# Fitting a nanobody to a mixed polar and greasy site on a prophage protein

This site on a prophage protein posed a problem of mixed chemistry: aromatic side chains, charges of both signs and exposed backbone lay close together. A binder had to cover the greasy parts while giving partners to any polar groups it took away from water.

Target sequence: MKDLTLKFADRADFSAFMESIGYYDDESMQDDILIDVIGNVYKETGELTEDGEPVCVKEDGYFVNVRIINDSQISSLFDEHAVAVEHQLRSWM

Starting nanobody (VHH): QLQLVESGGGLVQAGGSMRLSCAASRNIEDYNMGWHRQAPGKQRELVAKIADKLTNYADSVKGRFTISRDNTKNTVYLQMNSLKVEDTAVYYCAAYDEGIGKMYWGQGTQVTVSS

Here is the predicted structure of the unmutated complex.
């Protein structure tokens, strides 16, 4: 039971990583590792659009939350992408 | 300008099955899609979501509900099996555009599970 935040350059980088570790072909890995895509993170600029909605800019990175359910050495798969975050990232849903 | 229209809701007996559909007004391949529900007097909750090939489910529906998508039909489905009275809610289709950080919602479809 370990929670990680991962950072990738973009969605394509994340997709390539998932293919490289064989996640989609391994049902045991899918049972042990839960993936919650956060995606792009947006920060409000303080400005408003003509319709009164906040203007936002994309921050650097593409983010994913990972929960490792079973105790194993699986967490080392993510070392290259694991980051420390100051604030809990919100799921897009 | 993405529009989502749910269908398939209605009355069903407990233990029964029902499939919800969500028709999108444009190609959904690049959207993260999901289903939420809101029961009377409760907060809206995520039921299921699909991002590319990654699916996630609320614990209360895992093993009973299956989200799927058919990009050629611009449609997302929620297959609901072993329905319980507690599943009674308005079900909303949702789409998330990662490129601009915007959510799109359908107007909802009522699902009522009778004992």
């Amino acid at each position: 039971m370990k929670d990680l935040t991962l950072k990738f350059a973009d969605r394509a980088d994340f997709s390539a990583f998932m293919e490289s570790i064989g996640y989609y072909d391994d049902e045991s890995m899918q049972d042990d590792i839960l993936i919650d895509v956060i995606g792009n993170v947006y920060k409000e600029t303080g400005e408003l659009t003509e319709d009164g909605e906040p203007v936002c800019v994309k921050e650097d990175g593409y983010f994913v939350n990972v929960r490792i359910i079973n105790d194993s050495q699986i967490s080392s798969l993510f070392d290259e992408h694991a980051v420390a975050v100051e604030h809990q990232l919100r799921s897009w849903m | 300008q993405l529009q989502l229209v749910e269908s398939g809701g209605g009355l069903v007996q407990a233990g029964g099955s029902m499939r919800l559909s969500c028709a999108a007004s444009r190609n959904i391949e690049d959207y993260n899609m999901g289903w939420h529900r809101q029961a009377p007097g409760k907060q809206r909750e995520l039921v299921a979501k699909i991002a590319d090939k990654l699916t996630n489910y609320a614990d209360s529906v895992k093993g009973r509900f299956t989200i799927s998508r058919d990009n050629t039909k611009n449609t997302v489905y929620l297959q609901m099996n072993s329905l319980k009275v507690e599943d009674t809610a308005v079900y909303y289709c949702a789409a998330y555009d990662e490129g601009i950080g915007k959510m799109y919602w359908g107007q909802g479809t009522q699902v009522t599970v009778s004992s």

All structures and binding effects here were inferred by computation, and none was observed experimentally. Numbering is sequential along each chain, not by an antibody scheme.

At the start, the binder's CDR2 lay against target Phe14, Glu19 and Tyr24 in the helices and Ile35 and Asp36 on a strand. CDR3 met target Asn40, Tyr42 and Tyr62, while target Trp92 and Met93 rested among the binder's loops and framework. Each step was compared with the parent sequence, meaning the best design up to that point.

## Step 1: p.Gly34Leu

The change p.Gly34Leu was computed to be neutral. In CDR1, glycine had only grazed target Met93, whereas leucine rested on target Trp92. Binder Lys53 lost its salt bridge to target Glu19, and the parent sequence was kept.

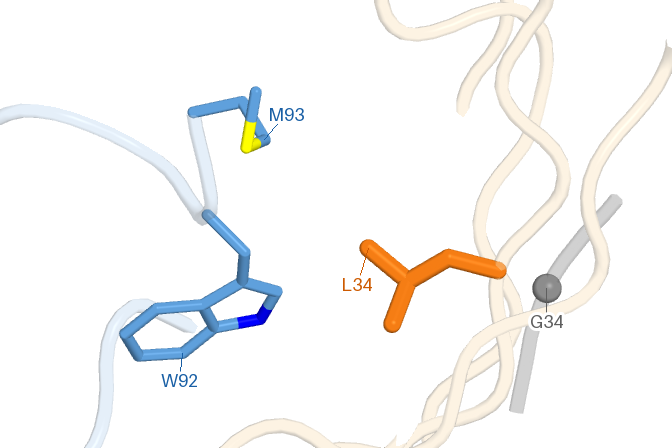
The p.Gly34Leu site, with the old residue in gray, the new in orange, and target Trp92 and Met93 in blue. The close-ups each come from a single predicted structure, whose polar contacts are dashed; the text follows the consensus of the predictions, so the two can differ.

## Step 2: p.Glu29Thr and p.Asn32Asp

Together, p.Glu29Thr and p.Asn32Asp scored level with the parent sequence and were not retained. Neither residue at CDR1 position 29 held a target contact, and Asp32 lay on target Trp92 as asparagine had.

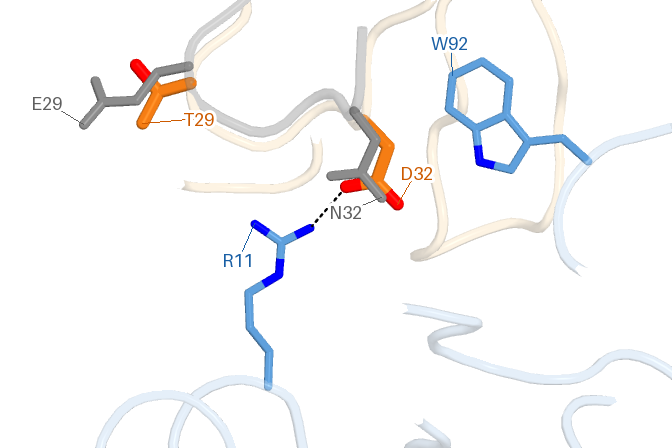
Changes p.Asn32Asp and p.Glu29Thr, with target Arg11 and Trp92.

## Step 3: p.Ala51Ser and p.Asp52Glu

No difference in binding was expected from p.Ala51Ser with p.Asp52Glu. In CDR2, serine settled against target Val37, and the longer glutamate reached target Arg11 to form a salt bridge. The added contacts brought no evident benefit, and the pair was set aside.

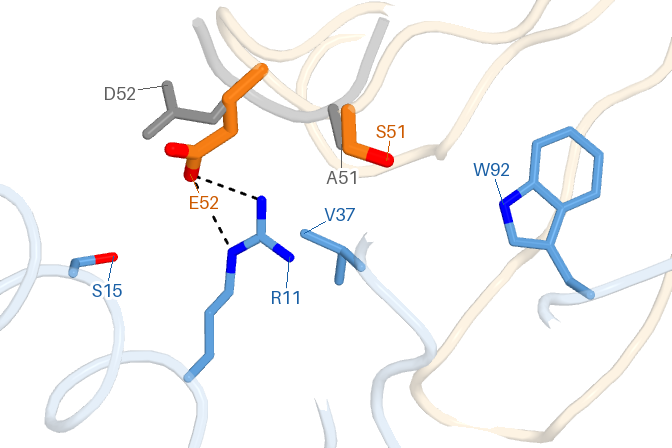
Changes p.Asp52Glu and p.Ala51Ser, with target Arg11, Ser15, Val37 and Trp92.

## Step 4: p.Gly34Tyr and p.Lys53Met

The variant with p.Gly34Tyr and p.Lys53Met was inferior by the score. It could not be placed reliably on the target. Binder Lys53 had paired with target Glu19 and leaned on Tyr24, so either the lost charge or tyrosine's bulk may have been responsible.

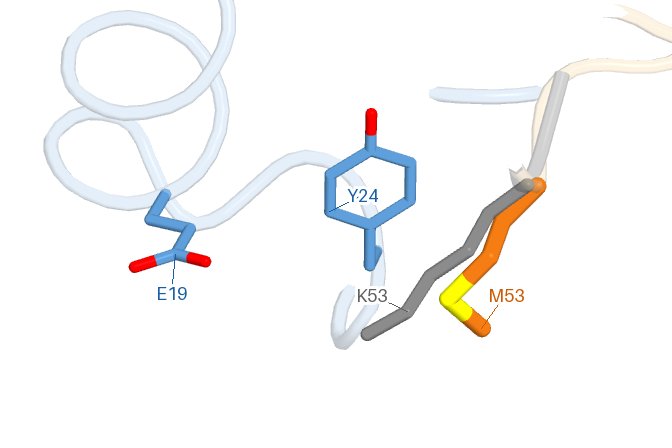
Change p.Lys53Met, with target Glu19 and Tyr24.

## Step 5: p.Asp52Leu

With p.Asp52Leu, the nanobody was expected to be a stronger binder, and it became the parent sequence. Aspartate had hardly reached target Arg11, but leucine packed against both Arg11 and Phe14. This spot probably preferred hydrocarbon, which can cover an aromatic ring and an arginine's aliphatic stem. Target Arg11 also gained a hydrogen bond with binder Asn32 and a salt bridge with binder Glu98, although the binder's like-charged Arg69 now sat nearby.

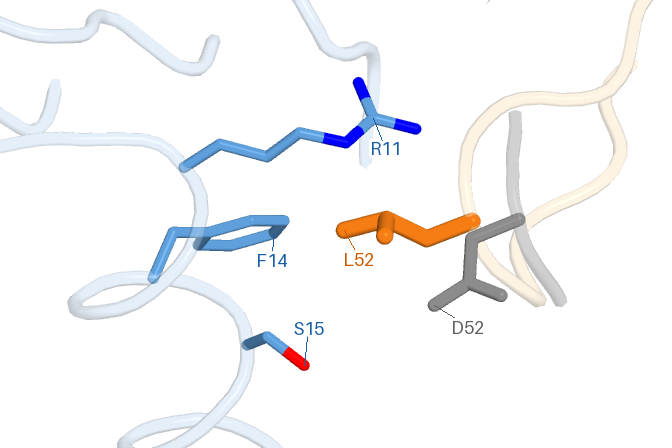
Change p.Asp52Leu, with target Arg11, Phe14 and Ser15.

## Step 6: p.Gly34Leu and p.Met103Pro

Combining p.Gly34Leu with p.Met103Pro was computed to be unfavorable. Met103 in CDR3 had covered target Trp92 and Met93, while proline made no lasting contact. Since Leu34 alone had been neutral in an earlier background, proline was the likelier cause, through lost packing or a constrained backbone.

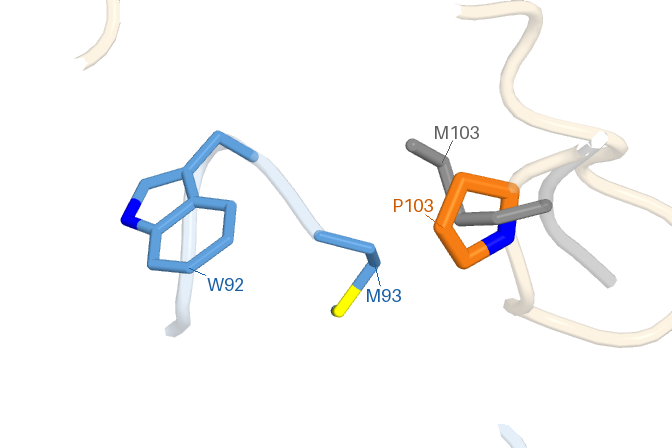
Change p.Met103Pro, with target Trp92 and Met93.

## Step 7: p.Ala94Met and p.Glu98Tyr

The CDR3 pair p.Ala94Met and p.Glu98Tyr was far inferior by the score, and no trustworthy complex emerged. Binder Glu98 had bonded to target Arg11 and Tyr62 and made backbone hydrogen bonds with Asn40 and Tyr42. Tyrosine removed its charge, and methionine added bulk near target Met93. Either could have disrupted the fit.

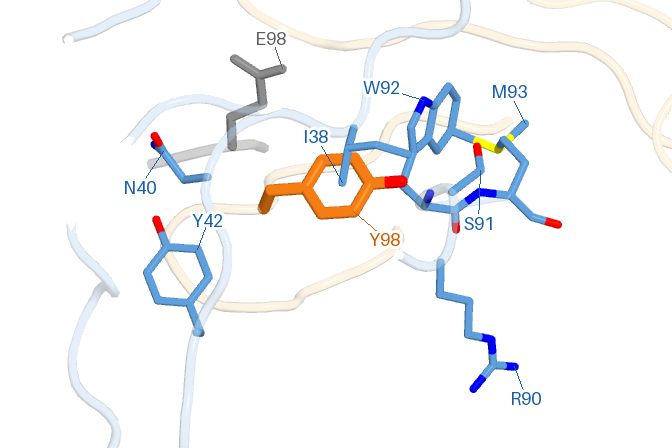
The p.Glu98Tyr variant laid onto the earlier design's pose, with target residues including Asn40, Tyr42 and Trp92.

## Step 8: p.Asn56Trp

A weaker binder was expected from p.Asn56Trp. The CDR2 asparagine had hydrogen-bonded to the backbone of target Ile35, whereas tryptophan merely lay against target Asp36. Extra surface apparently did not replace a polar partner for the strand.

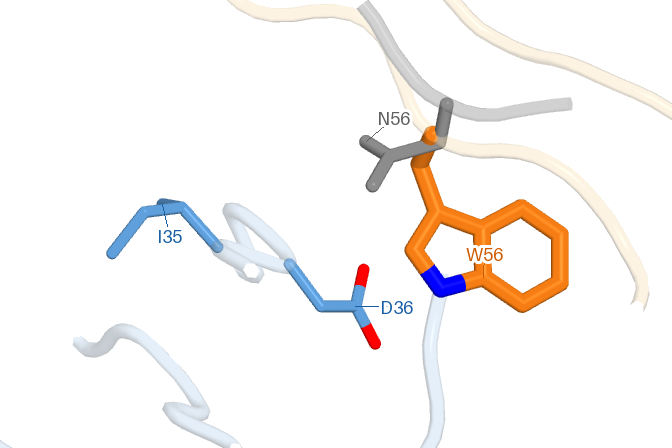
Change p.Asn56Trp, with target Ile35 and Asp36.

## Step 9: p.Glu98Asp and p.Ile100Thr

The score was essentially unmoved by p.Glu98Asp with p.Ile100Thr, so the parent sequence stood. The shorter acid gave up target Arg11 and Tyr62 for packing at Gly39 and extra hydrogen bonds to Asn40. Binder Thr100 kept the backbone bond to target Tyr42, which evidently did not require isoleucine.

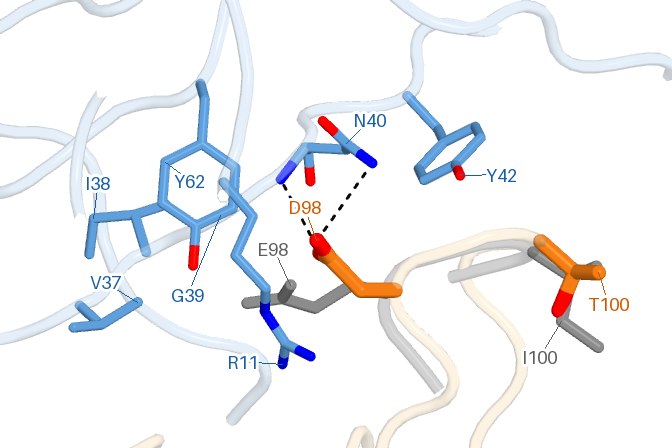
Changes p.Glu98Asp and p.Ile100Thr, with target residues including Arg11, Asn40, Tyr42 and Tyr62.

## Step 10: p.Asn32Asp and p.Glu98Asp

Pairing p.Asn32Asp with p.Glu98Asp was computed to be favorable, and both were carried forward. Binder Asp32 turned a hydrogen bond with target Arg11 into a salt bridge, while binder Asp98 again left Arg11 for target Gly39 and Asn40. Each change had appeared in a neutral pair before. They may have complemented each other, one acid taking over the arginine that the other released, but neither was tested alone.

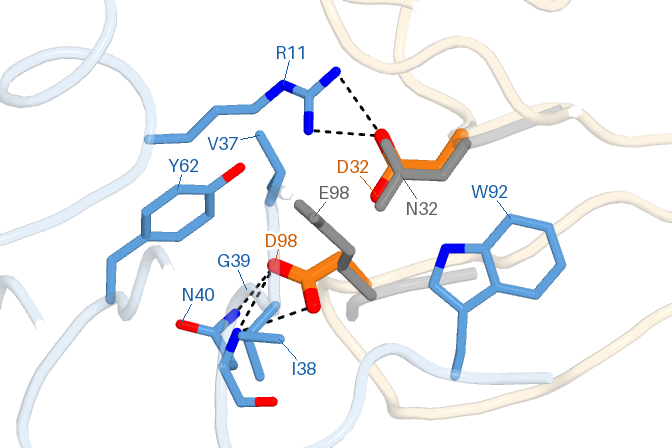
Changes p.Glu98Asp and p.Asn32Asp, with target residues including Arg11, Gly39, Asn40 and Trp92.

## Step 11: p.Leu52Ile and p.Lys53Asn

The combination of p.Leu52Ile and p.Lys53Asn was expected to give a much weaker binder. No dependable pose was available to explain it. Isoleucine's branching may have fitted poorly where leucine met target Arg11, Phe14 and Ser15, and asparagine could not form a salt bridge with target Glu19.

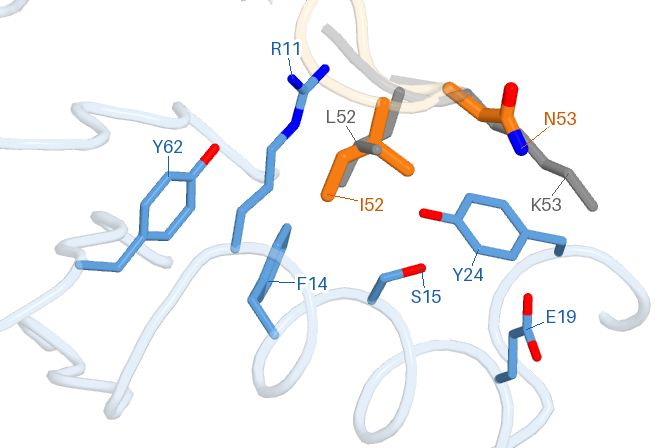
Changes p.Leu52Ile and p.Lys53Asn, with target residues including Arg11, Phe14, Glu19 and Tyr24.

## Step 12: p.Gly34Ser and p.Leu54Val

Changes p.Gly34Ser and p.Leu54Val roughly tied with the parent sequence and were dropped. Serine touched target Met93. In CDR2, the smaller valine kept target Tyr24 and Ile35 and added Val37, but lost Phe14, Met18 and Tyr23, suggesting a patch with some tolerance for size.

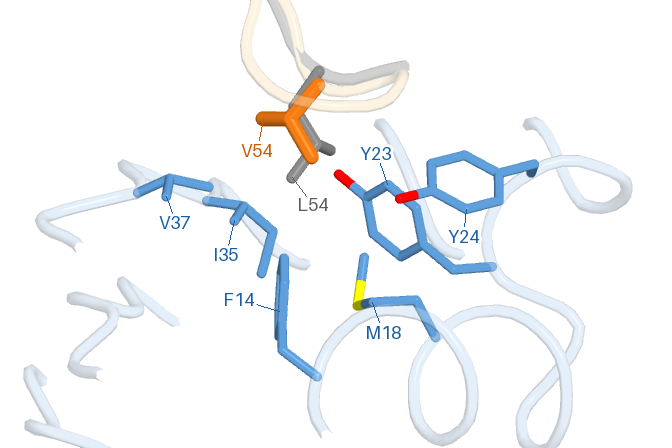
Change p.Leu54Val, with target Phe14, Met18, Tyr23, Tyr24, Ile35 and Val37.

## Step 13: p.Leu52Asp

The reversal p.Leu52Asp was inferior by the score. Packing against target Phe14 and Ser15 vanished, and aspartate only brushed Arg11. As in step 5, nonpolar coverage seemed worth more here than an opposite charge.

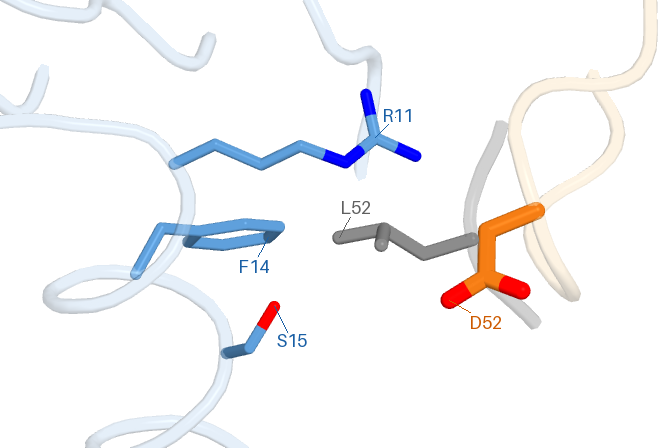
Change p.Leu52Asp, with target Arg11, Phe14 and Ser15.

## Step 14: p.Lys49Asn

On its own, p.Lys49Asn was computed to be highly unfavorable. The CDR2 lysine had made a salt bridge with target Asp36 and hydrogen bonds to Ser91 and the Val37 backbone. Asparagine retained only the contact with target Trp92, presumably lacking the reach and charge to link strand and loop.

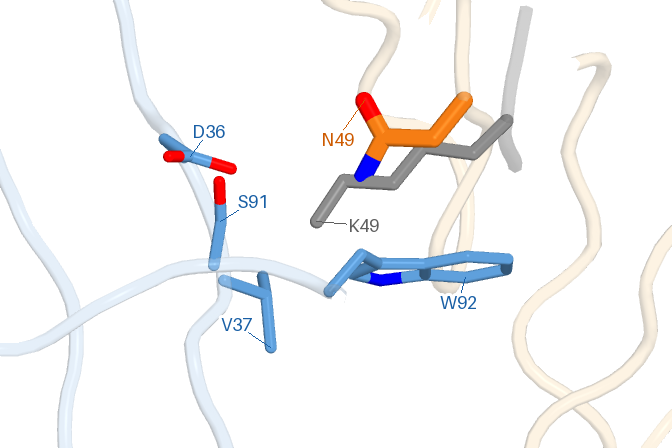
Change p.Lys49Asn, with target Asp36, Val37, Ser91 and Trp92.

## Step 15: p.Gly101Trp

A far weaker binder was expected with p.Gly101Trp. The CDR3 glycine's backbone bond to target Tyr42 disappeared, and tryptophan only skimmed target Tyr42 and Cys56. Binder Asp98 and Lys49 each lost a hydrogen bond too, suggesting that the large ring disturbed the wider interface.

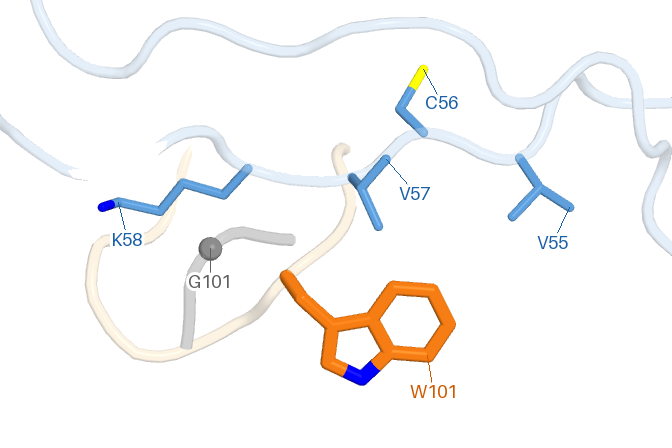
Change p.Gly101Trp, with the old binder laid onto the new pose and target Val55, Cys56, Val57 and Lys58.

## Step 16: p.Asn56Val and p.Asp98Asn

By the score, p.Asn56Val with p.Asp98Asn was inferior. Valine's side chain could not hydrogen-bond to the backbone of target Ile35. Binder Asn98 kept its backbone bonds but lost target Gly39 and one hydrogen bond to Asn40. The two effects could not be separated.

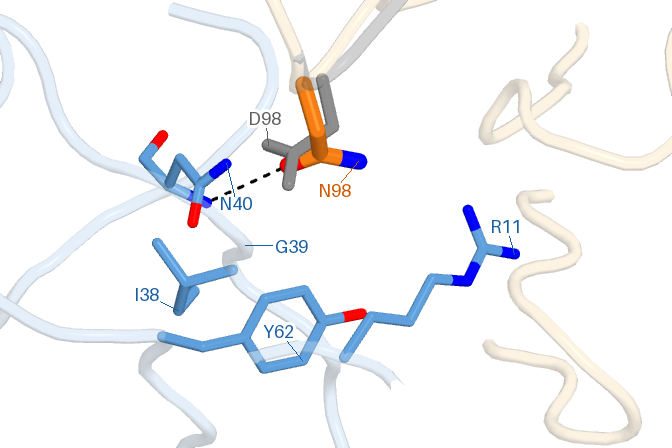
Change p.Asp98Asn, with target Arg11, Ile38, Gly39, Asn40 and Tyr62.

## Step 17: p.Ala51Val and p.Leu54Ile

The variant with p.Ala51Val and p.Leu54Ile was superior by the score and became the parent sequence. Valine stayed on target Val37, and isoleucine held target Phe14, Tyr24 and Ile35 while releasing Met18 and Tyr23. The contacts did not explain the gain, though either β-branched residue might have steadied CDR2.

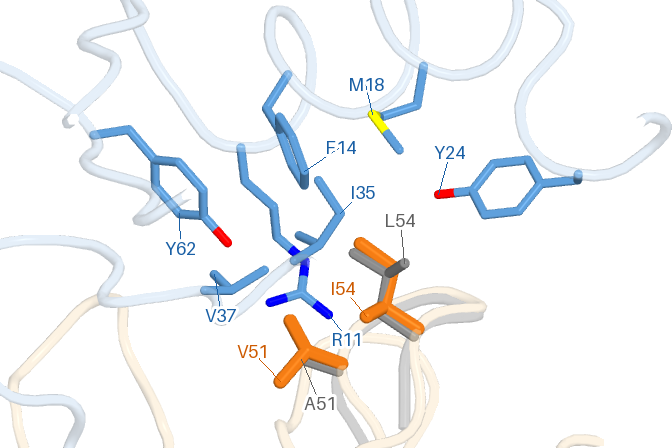
Changes p.Leu54Ile and p.Ala51Val, with target residues including Phe14, Tyr24, Ile35 and Val37.

## Step 18: p.Lys53Arg and p.Asn56Asp

Introducing p.Lys53Arg and p.Asn56Asp was computed to be unfavorable. Arginine preserved the contacts with target Glu19 and Tyr24. Aspartate looked the likelier cause, since it lost the bond to target Ile35 and put a negative charge beside target Asp36.

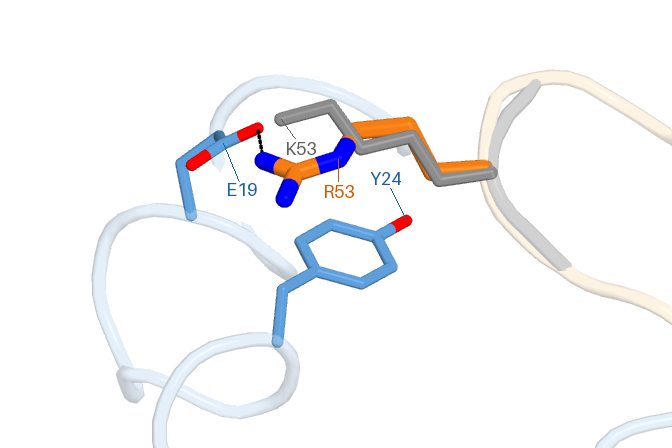
Change p.Lys53Arg, with target Glu19 and Tyr24.

## What the predictions favored

The best design came from step 17 and was far superior to the start by the score. It carried p.Asn32Asp, p.Ala51Val, p.Asp52Leu, p.Leu54Ile and p.Glu98Asp, and its interface was modelled with confidence.

Final sequence: QLQLVESGGGLVQAGGSMRLSCAASRNIEDYDMGWHRQAPGKQRELVAKIVLKITNYADSVKGRFTISRDNTKNTVYLQMNSLKVEDTAVYYCAAYDDGIGKMYWGQGTQVTVSS

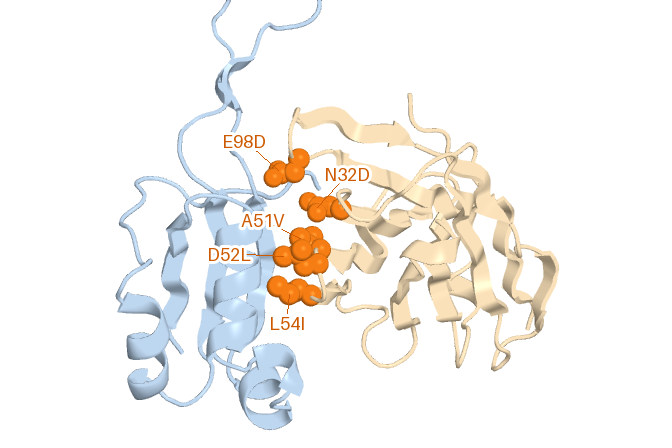
The whole final complex, with the target pale blue, the binder pale orange and side chains that differ from the start as orange spheres.

The predictions favored a CDR2 with aliphatic side chains at 51, 52 and 54, covering target Phe14, Tyr24, Ile35 and Val37, with the clearest evidence for binder Leu52. Beside them, they favored binder Lys49 for target Asp36 and Ser91, and the neutral amide of binder Asn56 for the target Ile35 backbone. Aspartates at binder 32 and 98 did well as a pair, serving target Arg11 and Asn40. Binder Gly101 lay against target Tyr42, while binder His36, Leu46, Tyr96 and Met103 enclosed target Trp92 and Met93.

The predictions disfavored shortening and neutralizing binder Lys49, adding bulk at 101, returning aspartate to 52 and giving up the hydrogen bond at 56. Proline at 103, tyrosine at 98 and uncharged residues at 53 were also suspect, though each was tried only alongside another change.